The target is a short-chain alcohol dehydrogenase from the IRL clade, possibly just one domain of it.

Target sequence: MAEAPSANTTLRLAGKIAIVTGGASGIGEATAHVFANEGVRKVVIADIQDELGNQVAMSIGNERCAFIHCDVANEDEVQNLIQTTVNTYGQKLKGSSL

Starting nanobody, numbered sequentially along the chain: QVQLQESGGGLVQAGGSLRLSCAASGTIDIIHYAGWYRQAPGKERELVAGIYSSGSTKYADSVKGRFTISRDNAKNTVYLQMNSLKPEDTAVYYCAVRRLDRDGGQSSPLYWGQGTQVTVSS

Predicted structure:
């Protein structure tokens, strides 16, 4: 990895879940809305701004969007974000169409 | 909504050990993060140790190798094993927890316990 991640980084999981870092404001917030409008199954916004992040998730709709607190400058928190997202939303795909 | 009950504090001689416990009750769902913080008189509250739902841990430099944070998910309890205690470890120790709503996926602010006194005599 050549440089530290930016505050507005997007990560997609299995093409059905999008994680948007810095999603509580600015470009990240706009990106979260775009993914929700394009029909991504679940958008996870990740930010340290708890109030703003929860407000964005609520405005998109809690069925489609979740807010998970994450300091993206911390590699352990990013690992925890990914694991939590997979464990919380990825398991709903387990035992479905297959 | 979440109540935190710390226990295990007290008076101990330098070089001794204590184990702090933090039992979480109420509407918990998932403990996304739990941490131990301490505040000595005249000082700001500082992080001692934290543990994430992934199992990853972090420690203040001053306690690395001496303190171990752990959790028991079945009991919603977080532990701090404190070995080789020094007088400078004397402080009020606070448990803090961030919950995640399983259904909505909404992270909470930190919930704080009332604190437990740890006094290390020389």
């Amino acid at each position: 990895m050549a440089e530290a991640p930016s505050a507005n980084t997007t990560l997609r999981l299995a093409g059905k879940i999008a994680i948007v870092t810095g999603g509580a404001s600015g470009i990240g917030e706009a990106t979260a809305h775009v993914f929700a409008n394009e029909g991504v199954r679940k958008v996870v916004i990740a930010d340290i701004q708890d109030e703003l992040g929860n407000q964005v998730a609520m405005s998109i709709g809690n069925e489609r969007c979740a807010f998970i607190h994450c300091d993206v400058a911390n590699e352990d928190e990013v690992q925890n974000l990914i694991q939590t997202t997979v464990n919380t939303y990825g398991q709903k795909l387990k035992g479905s169409s297959l | 909504q979440v109540q935190l009950q710390e226990s295990g504090g007290g008076l101990v001689q330098a070089g001794g050990s204590l184990r702090l416990s933090c039992a979480a009750s109420g509407t918990i769902d998932i403990i996304h993060y739990a941490g131990w913080y301490r505040q000595a008189p005249g000082k700001e509250r500082e992080l001692v140790a934290g543990i994430y739902s992934s199992g990853s841990t972090k420690y203040a430099d001053s306690v690395k190798g001496r303190f171990t944070i752990s959790r028991d998910n079945a009991k919603n309890t977080v532990y701090l094993q404190m070995n080789s205690l020094k007088p400078e470890d004397t402080a009020v120790y606070y448990c803090a927890v961030r919950r995640l709503d399983r259904d909505g996926g909404q992270s909470s602010p930190l919930y704080w316990g009332q604190g437990t006194q740890v006094t290390v005599s020389s």

Every structure and binding outcome here is a prediction from modeled complexes, and none is a measurement.

## Candidate 1: R98->T

With R98->T included, the binder is predicted to underperform the parent sequence, meaning the best design so far, which here is the starting one. R98, in the binder's CDR3, forms a salt bridge with target D50 and both hydrogen-bonds to and rests against target H69. The threonine version has no reliable docking arrangement. Threonine is short and neutral, so it probably cannot replace either the reach or the charge. R98 stays.

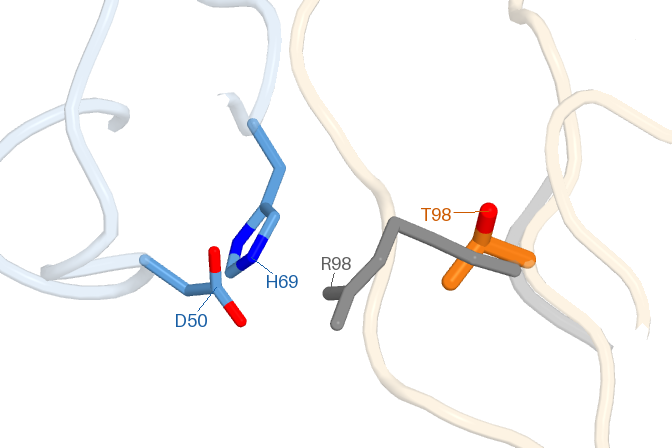
R98->T overlaid on the parent's pose near target D50 and H69, with the old side chain gray, the new one orange and target residues blue. Dashes in these pictures mark polar contacts in a single prediction; the discussion ignores those that don't recur across predictions.

## Candidate 2: S54->I + L100->P

In terms of predicted binding, S54->I + L100->P is a step backward. The binder's S54, in CDR2, lies against target N80 and Q83, with a backbone hydrogen bond to N80. Its L100, in CDR3, only grazes target F67, I68, T84 and T88. The modeled complex becomes uncertain after the change. Isoleucine may be too greasy for those amides, or proline may distort CDR3, but I can't separate the two effects. Both are dropped.

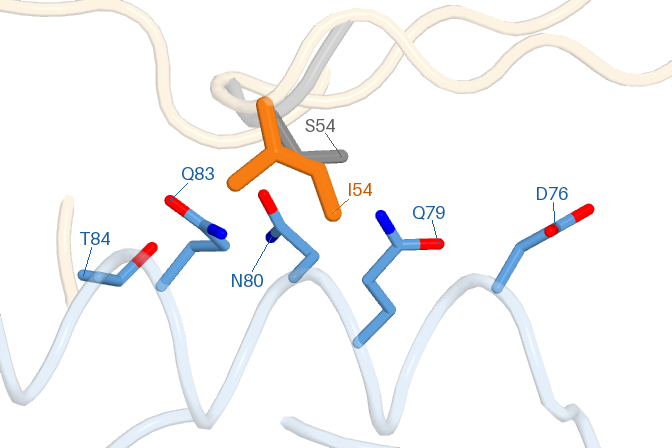
S54->I overlaid on the parent's pose, beside target Q79, N80 and Q83.

## Candidate 3: R98->E

Here's my read on R98->E: probably a large loss in predicted affinity, with no convincing bound structure. Glutamate puts a negative charge where the binder's arginine pairs with target D50. That would turn attraction into repulsion, which could explain a steeper drop than with neutral threonine. The parent sequence is unchanged.

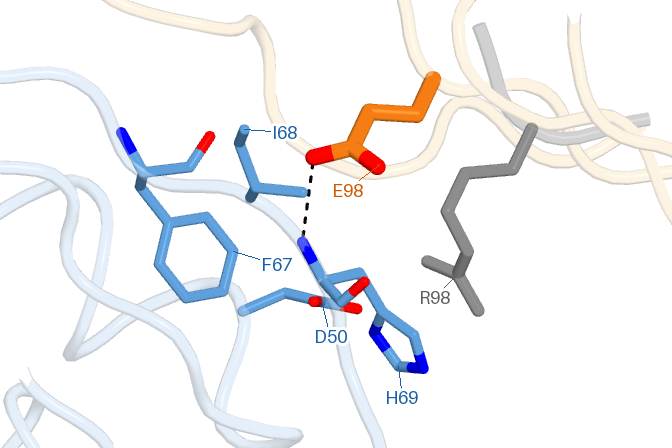
R98->E with target D50 and H69.

## Candidate 4: S107->D

With S107->D, the binder is expected to outbind the parent sequence. Serine at this CDR3 position runs along the target's F67 to H69 strand, hydrogen-bonding to the backbone of both F67 and H69. Aspartate keeps the H69 bond, the backbone bond to target N54 and contact with F67 and I68, but gives up the hydrogen bonds to F67.

Elsewhere, the binder's L100 and R102 settle against target T88, while its S54 loses hold of target N80. The local contacts don't explain the gain, though a small shift of the whole loop might. D107 is carried forward.

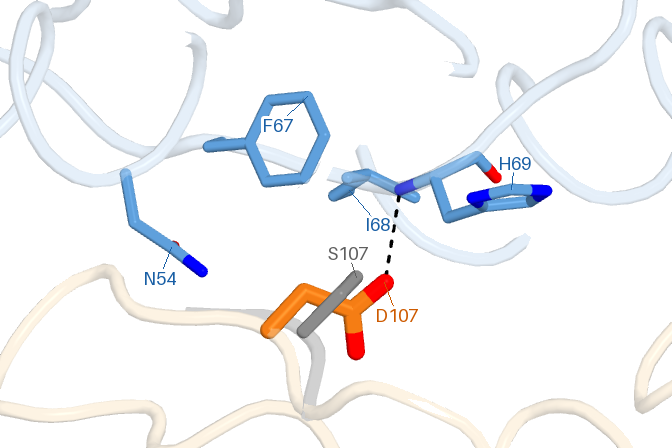
S107->D beside target N54, F67, I68 and H69.

## Candidate 5: H32->Y + G104->T + Q106->S

For H32->Y + G104->T + Q106->S, predicted binding is a step down from the parent sequence. In CDR1, the binder's H32 bonds to target N80 through both side chain and backbone, and touches T84. Tyrosine keeps the backbone bond and reaches target I68 and the H69 backbone, but loses the side-chain bond to N80.

In CDR3, T104 leans on target N62, where glycine made a backbone hydrogen bond. S106 trades glutamine's contact with target N54 for contact with F67 and bonds to the F67 and H69 backbone. Meanwhile, the binder's S54 regains its bond to N80, but G105 and D107 lose their backbone bonds to target F67 and N54, and L100 leaves T88. The new contacts apparently don't cover the losses, and the set is dropped.

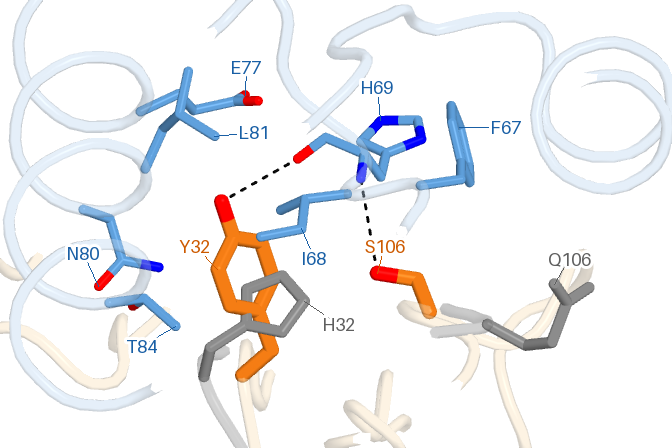
H32->Y and Q106->S with target F67, I68, H69, N80 and T84.

## Candidate 6: G105->V

My read on G105->V is a big drop in predicted affinity. The binder's G105 makes a backbone-to-backbone hydrogen bond with target F67, and the valine version finds no dependable placement. Glycine allows close approach and backbone angles that a branched residue resists, so I suspect CDR3 needs one or both here. G105 stays.

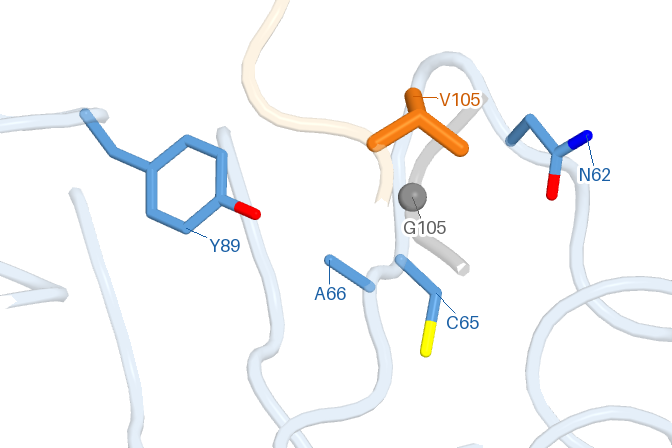
G105->V among target N62, C65, A66 and Y89.

## Candidate 7: S54->R

Once S54->R is included, the binder is predicted to fall far behind the parent sequence. The binder's serine now rests against Q79 on a target helix, whereas the arginine version cannot be placed with confidence. A long, charged side chain may simply be too much where CDR2 comes this close to the helix. S54 is kept.

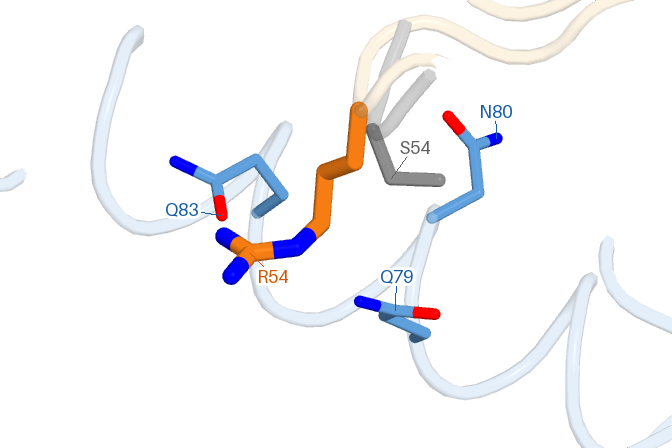
S54->R overlaid on the parent's pose, near target Q79, N80 and Q83.

## Candidate 8: S56->G + T57->I + R98->S

S56->G + T57->I + R98->S is a major step backward in predicted binding, leaving the docking unresolved. In the parent's CDR2, S56 touches target D76 and hydrogen-bonds to Q79, while T57 only brushes D76. Glycine removes the hydroxyl at 56, and serine at 98 cannot form the salt bridge to target D50. Earlier results make the missing arginine my main suspect, though the CDR2 substitutions may contribute. None is kept.

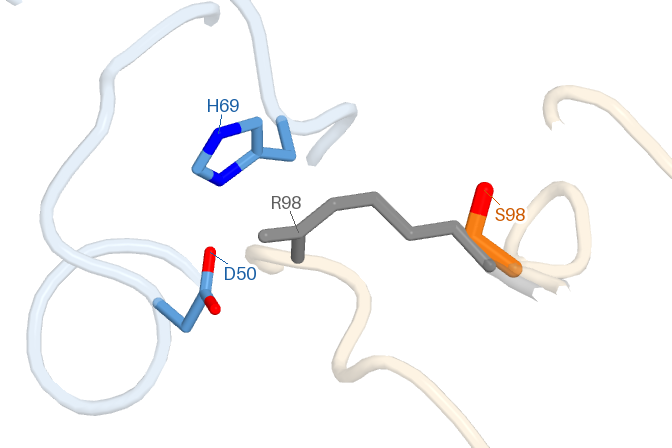
R98->S overlaid on the parent's pose, with target D50 and H69.

## Candidate 9: H32->N

My take on H32->N is that computed affinity probably falls a long way, and no trustworthy complex emerges. The binder's histidine bonds to target N80 while lying against T84. Asparagine can also hydrogen-bond, but it is smaller and has no ring. Since the candidate carrying the larger tyrosine also lost ground, histidine's particular size and bonding geometry may be what fits. H32 remains.

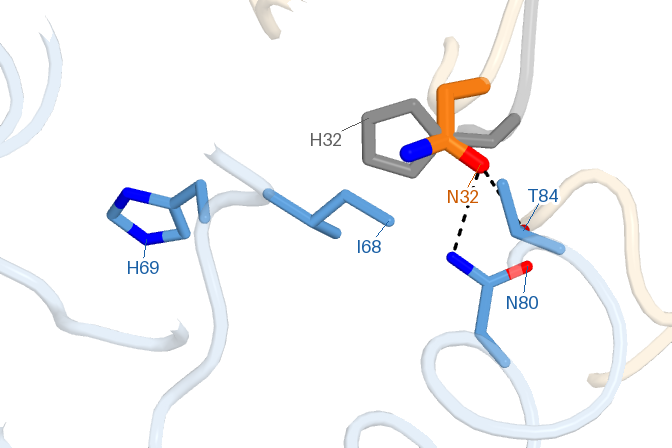
H32->N with target I68, H69, N80 and T84.

## Candidate 10: R102->L + G105->Y

Carrying R102->L + G105->Y, the binder is expected to do much worse than the parent sequence. Beforehand, its R102 touches target T88 and its G105 pairs with the F67 backbone. Afterward, the binding geometry is uncertain. Tyrosine may crowd position 105, in line with the valine result, but leucine's share is unknown. Both are discarded.

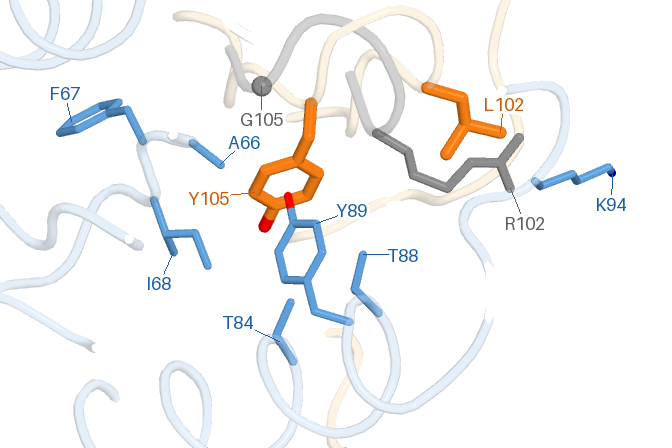
R102->L + G105->Y near target A66, F67, T88 and Y89.

## Candidate 11: D107->E

As for D107->E, modeled binding takes a large step backward, with no well-defined complex. The binder's aspartate fits against target F67 and I68 and bonds to the H69 backbone. Glutamate has the same charge and just one more methylene, so length is the likely problem: its carboxylate may overshoot that backbone partner. D107 is retained.

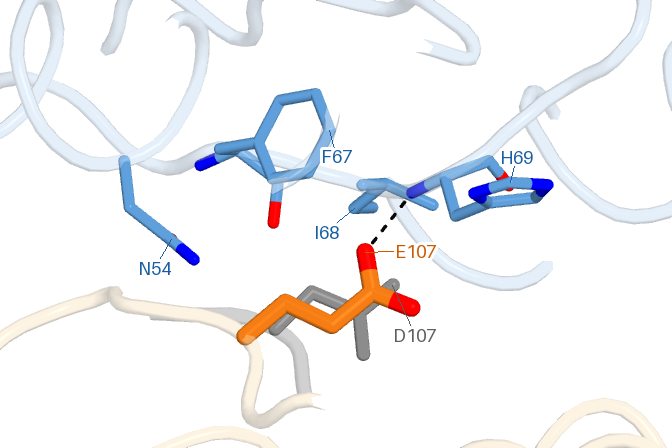
D107->E beside target N54, F67, I68 and H69.

## Candidate 12: R98->Y

I read R98->Y as a probable heavy loss in predicted affinity. Tyrosine could in principle stack against target H69, as the binder's arginine rests on it, but it has no positive charge for target D50. The model again settles on no clear arrangement, suggesting that bulk and a hydroxyl cannot replace the salt bridge. R98 stays.

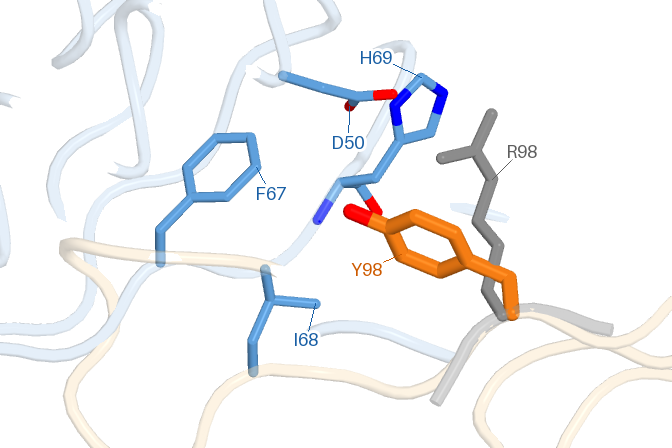
R98->Y overlaid on the parent's pose, near target D50 and H69.

## Candidate 13: Q106->F + D107->V

With Q106->F + D107->V in place, the binder is predicted to trail the parent sequence badly, and its position on the target is unclear. The parent's Q106 touches target N54, and its D107 bonds to the H69 backbone. Valine has no polar group for that bond, and phenylalanine adds a rigid ring next door. Either could be responsible, and neither goes forward.

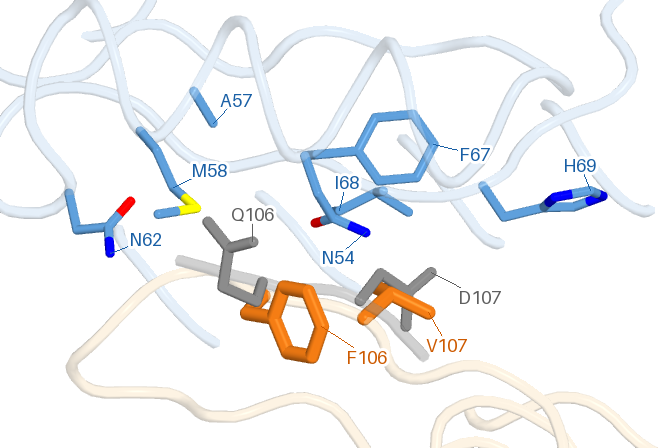
Q106->F + D107->V with target N54, A57, M58, F67 and H69.

## Candidate 14: S54->T + G104->T + Q106->S

In predicted binding, S54->T + G104->T + Q106->S is a large improvement over the parent sequence. The binder's T54 sits against target N80 and Q83, where serine touched Q79. T104 again swaps a backbone bond to target N62 for side-chain contact. S106 leaves target N54 to lie against F67 and hydrogen-bond to its backbone.

The binder's H32 gains contact with target I68 and a bond to T84, though it loses its backbone bond to N80. Its K58 forms a salt bridge with target E77, while Y52 and L100 lose contact with D76 and I68, respectively.

Candidate 5 has the same CDR3 pair on the same parent, so the difference comes from keeping H32, adding T54, or both. Threonine plausibly suits position 54 by adding a little surface while staying small and polar. All three substitutions carry forward.

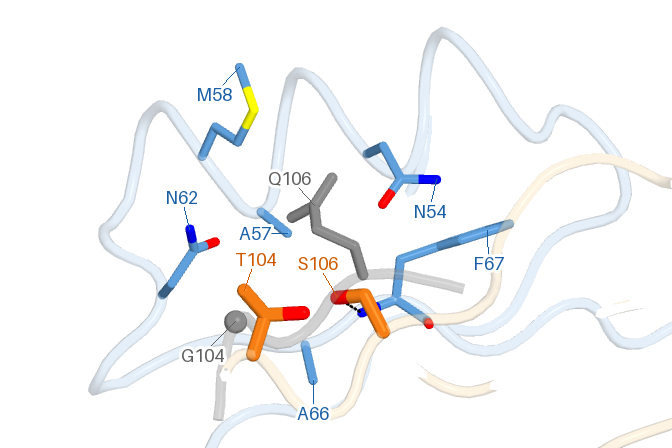
G104->T and Q106->S with target N54, N62, A66 and F67.

## Candidate 15: R99->A + D107->T

Here's my read on R99->A + D107->T: probably a gain in predicted affinity. Neither residue at binder position 99 makes lasting target contact. In this parent, D107 has backbone bonds to target N54 and F67 and a side-chain bond to the H69 backbone. Threonine keeps these and adds a side-chain bond to the F67 backbone, although its snug contact narrows to I68 alone. A hydroxyl can both donate and accept hydrogen bonds, which should suit an exposed strand edge.

The binder's H32 and S53 gain backbone bonds to target N80, and Y52 regains D76. H32 loses I68, and target E77 loses its bonds to Y52 and K58. T107 is the more visible explanation, but A99 could act through loop shape. Both are kept.

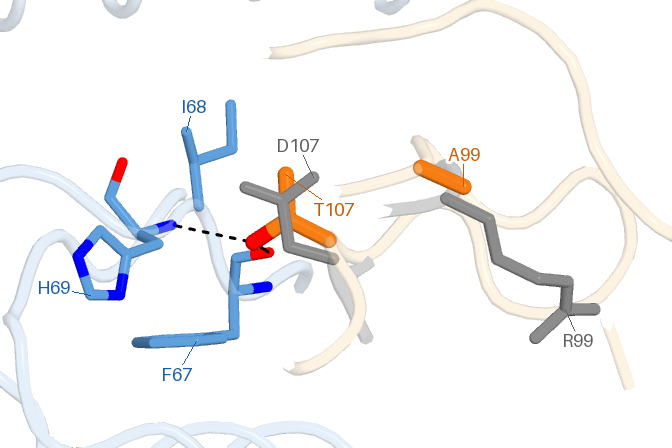
R99->A + D107->T with target F67, I68 and H69.

## Candidate 16: S106->F

With S106->F included, the binder is expected to underperform the parent sequence by a wide margin. Phenylalanine spreads across target N54, A57, M58, N62, A66 and F67, but gives up serine's hydrogen bond to the F67 backbone. The binder's T104, T107 and P109 also lose their links to target N62, N54 and D50, respectively. The ring seems to gain its surface by displacing the surrounding loop, so S106 stays.

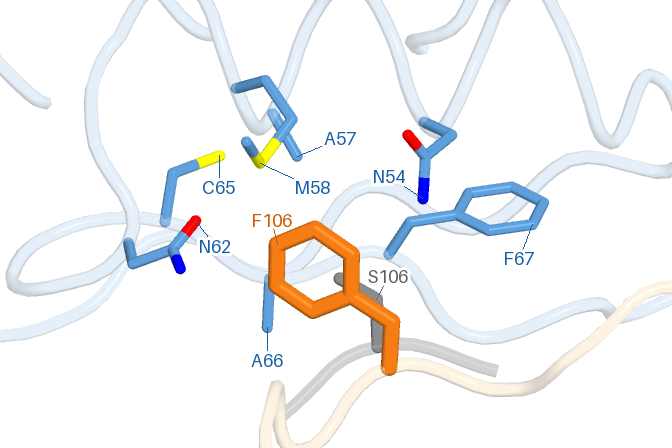
S106->F among target N54, A57, M58, N62, A66 and F67.

## Candidate 17: S56->F + L100->K + S106->L

For S56->F + L100->K + S106->L, the prediction is a large step backward in binding, with no credible docked structure. The parent's S56 only skims target D76 and Q79, L100 rests on T84 and T88, and S106 bonds to the F67 backbone. The substitutions put a ring near polar residues, a charge in place of a hydrophobic contact, and a side chain at 106 that cannot hydrogen-bond. Any could hurt, and all are dropped.

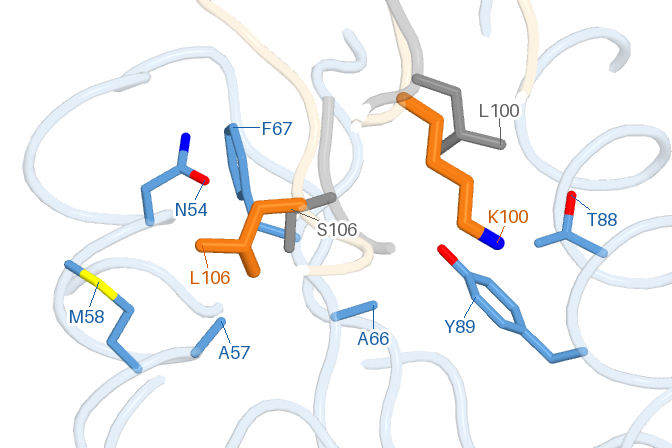
L100->K and S106->L overlaid on the parent's pose, with target N54, F67, T88 and Y89.

## What the predictions favor

The best design overall is candidate 15, which is predicted to bind far better than the start and has a confidently modeled interface. Its net substitutions are S54->T + R99->A + G104->T + Q106->S + S107->T.

Final sequence: QVQLQESGGGLVQAGGSLRLSCAASGTIDIIHYAGWYRQAPGKERELVAGIYSTGSTKYADSVKGRFTISRDNAKNTVYLQMNSLKPEDTAVYYCAVRALDRDTGSTSPLYWGQGTQVTVSS

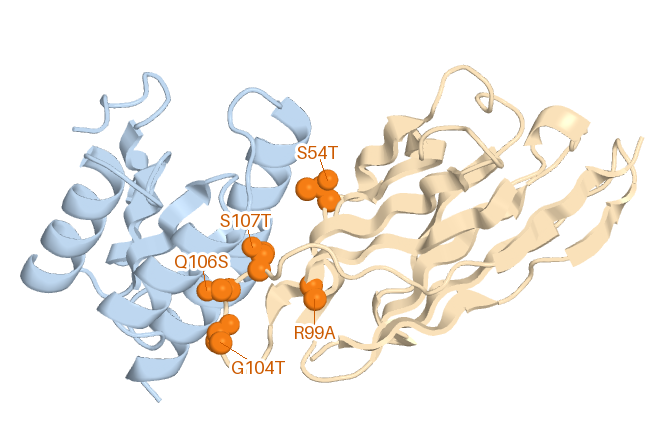
The final complex, with the target pale blue, the binder pale orange and side chains that differ from the start as orange spheres.

Along the target's F67 to H69 strand, the predictions favor short, polar CDR3 side chains that can bond to exposed backbone, with serine at 106 and threonine at 107. Beside them, the binder needs arginine at 98 for target D50 and H69, and glycine at 105, whose backbone ends up bonded to target Y89. The binder's T104 and P109 add contact with target N62 and D50.

On the target helix running through D76 to T88, the models favor histidine at binder position 32 for N80 and T84, and a small polar residue such as threonine at 54. The binder's Y52 covers target D76, E77 and N80, its S53 bonds to N80 and Q83, and its L100 rests on T84 and T88. Y52, S53 and P109 are never varied, so their importance is inferred from contacts alone.

The predictions argue against replacing the binder's R98 or H32, adding a side chain at 105, placing arginine at 54 or glutamate at 107, and putting large hydrophobic residues at 106. Extra bulk seems to be a poor trade on this target when it costs well-placed hydrogen bonds.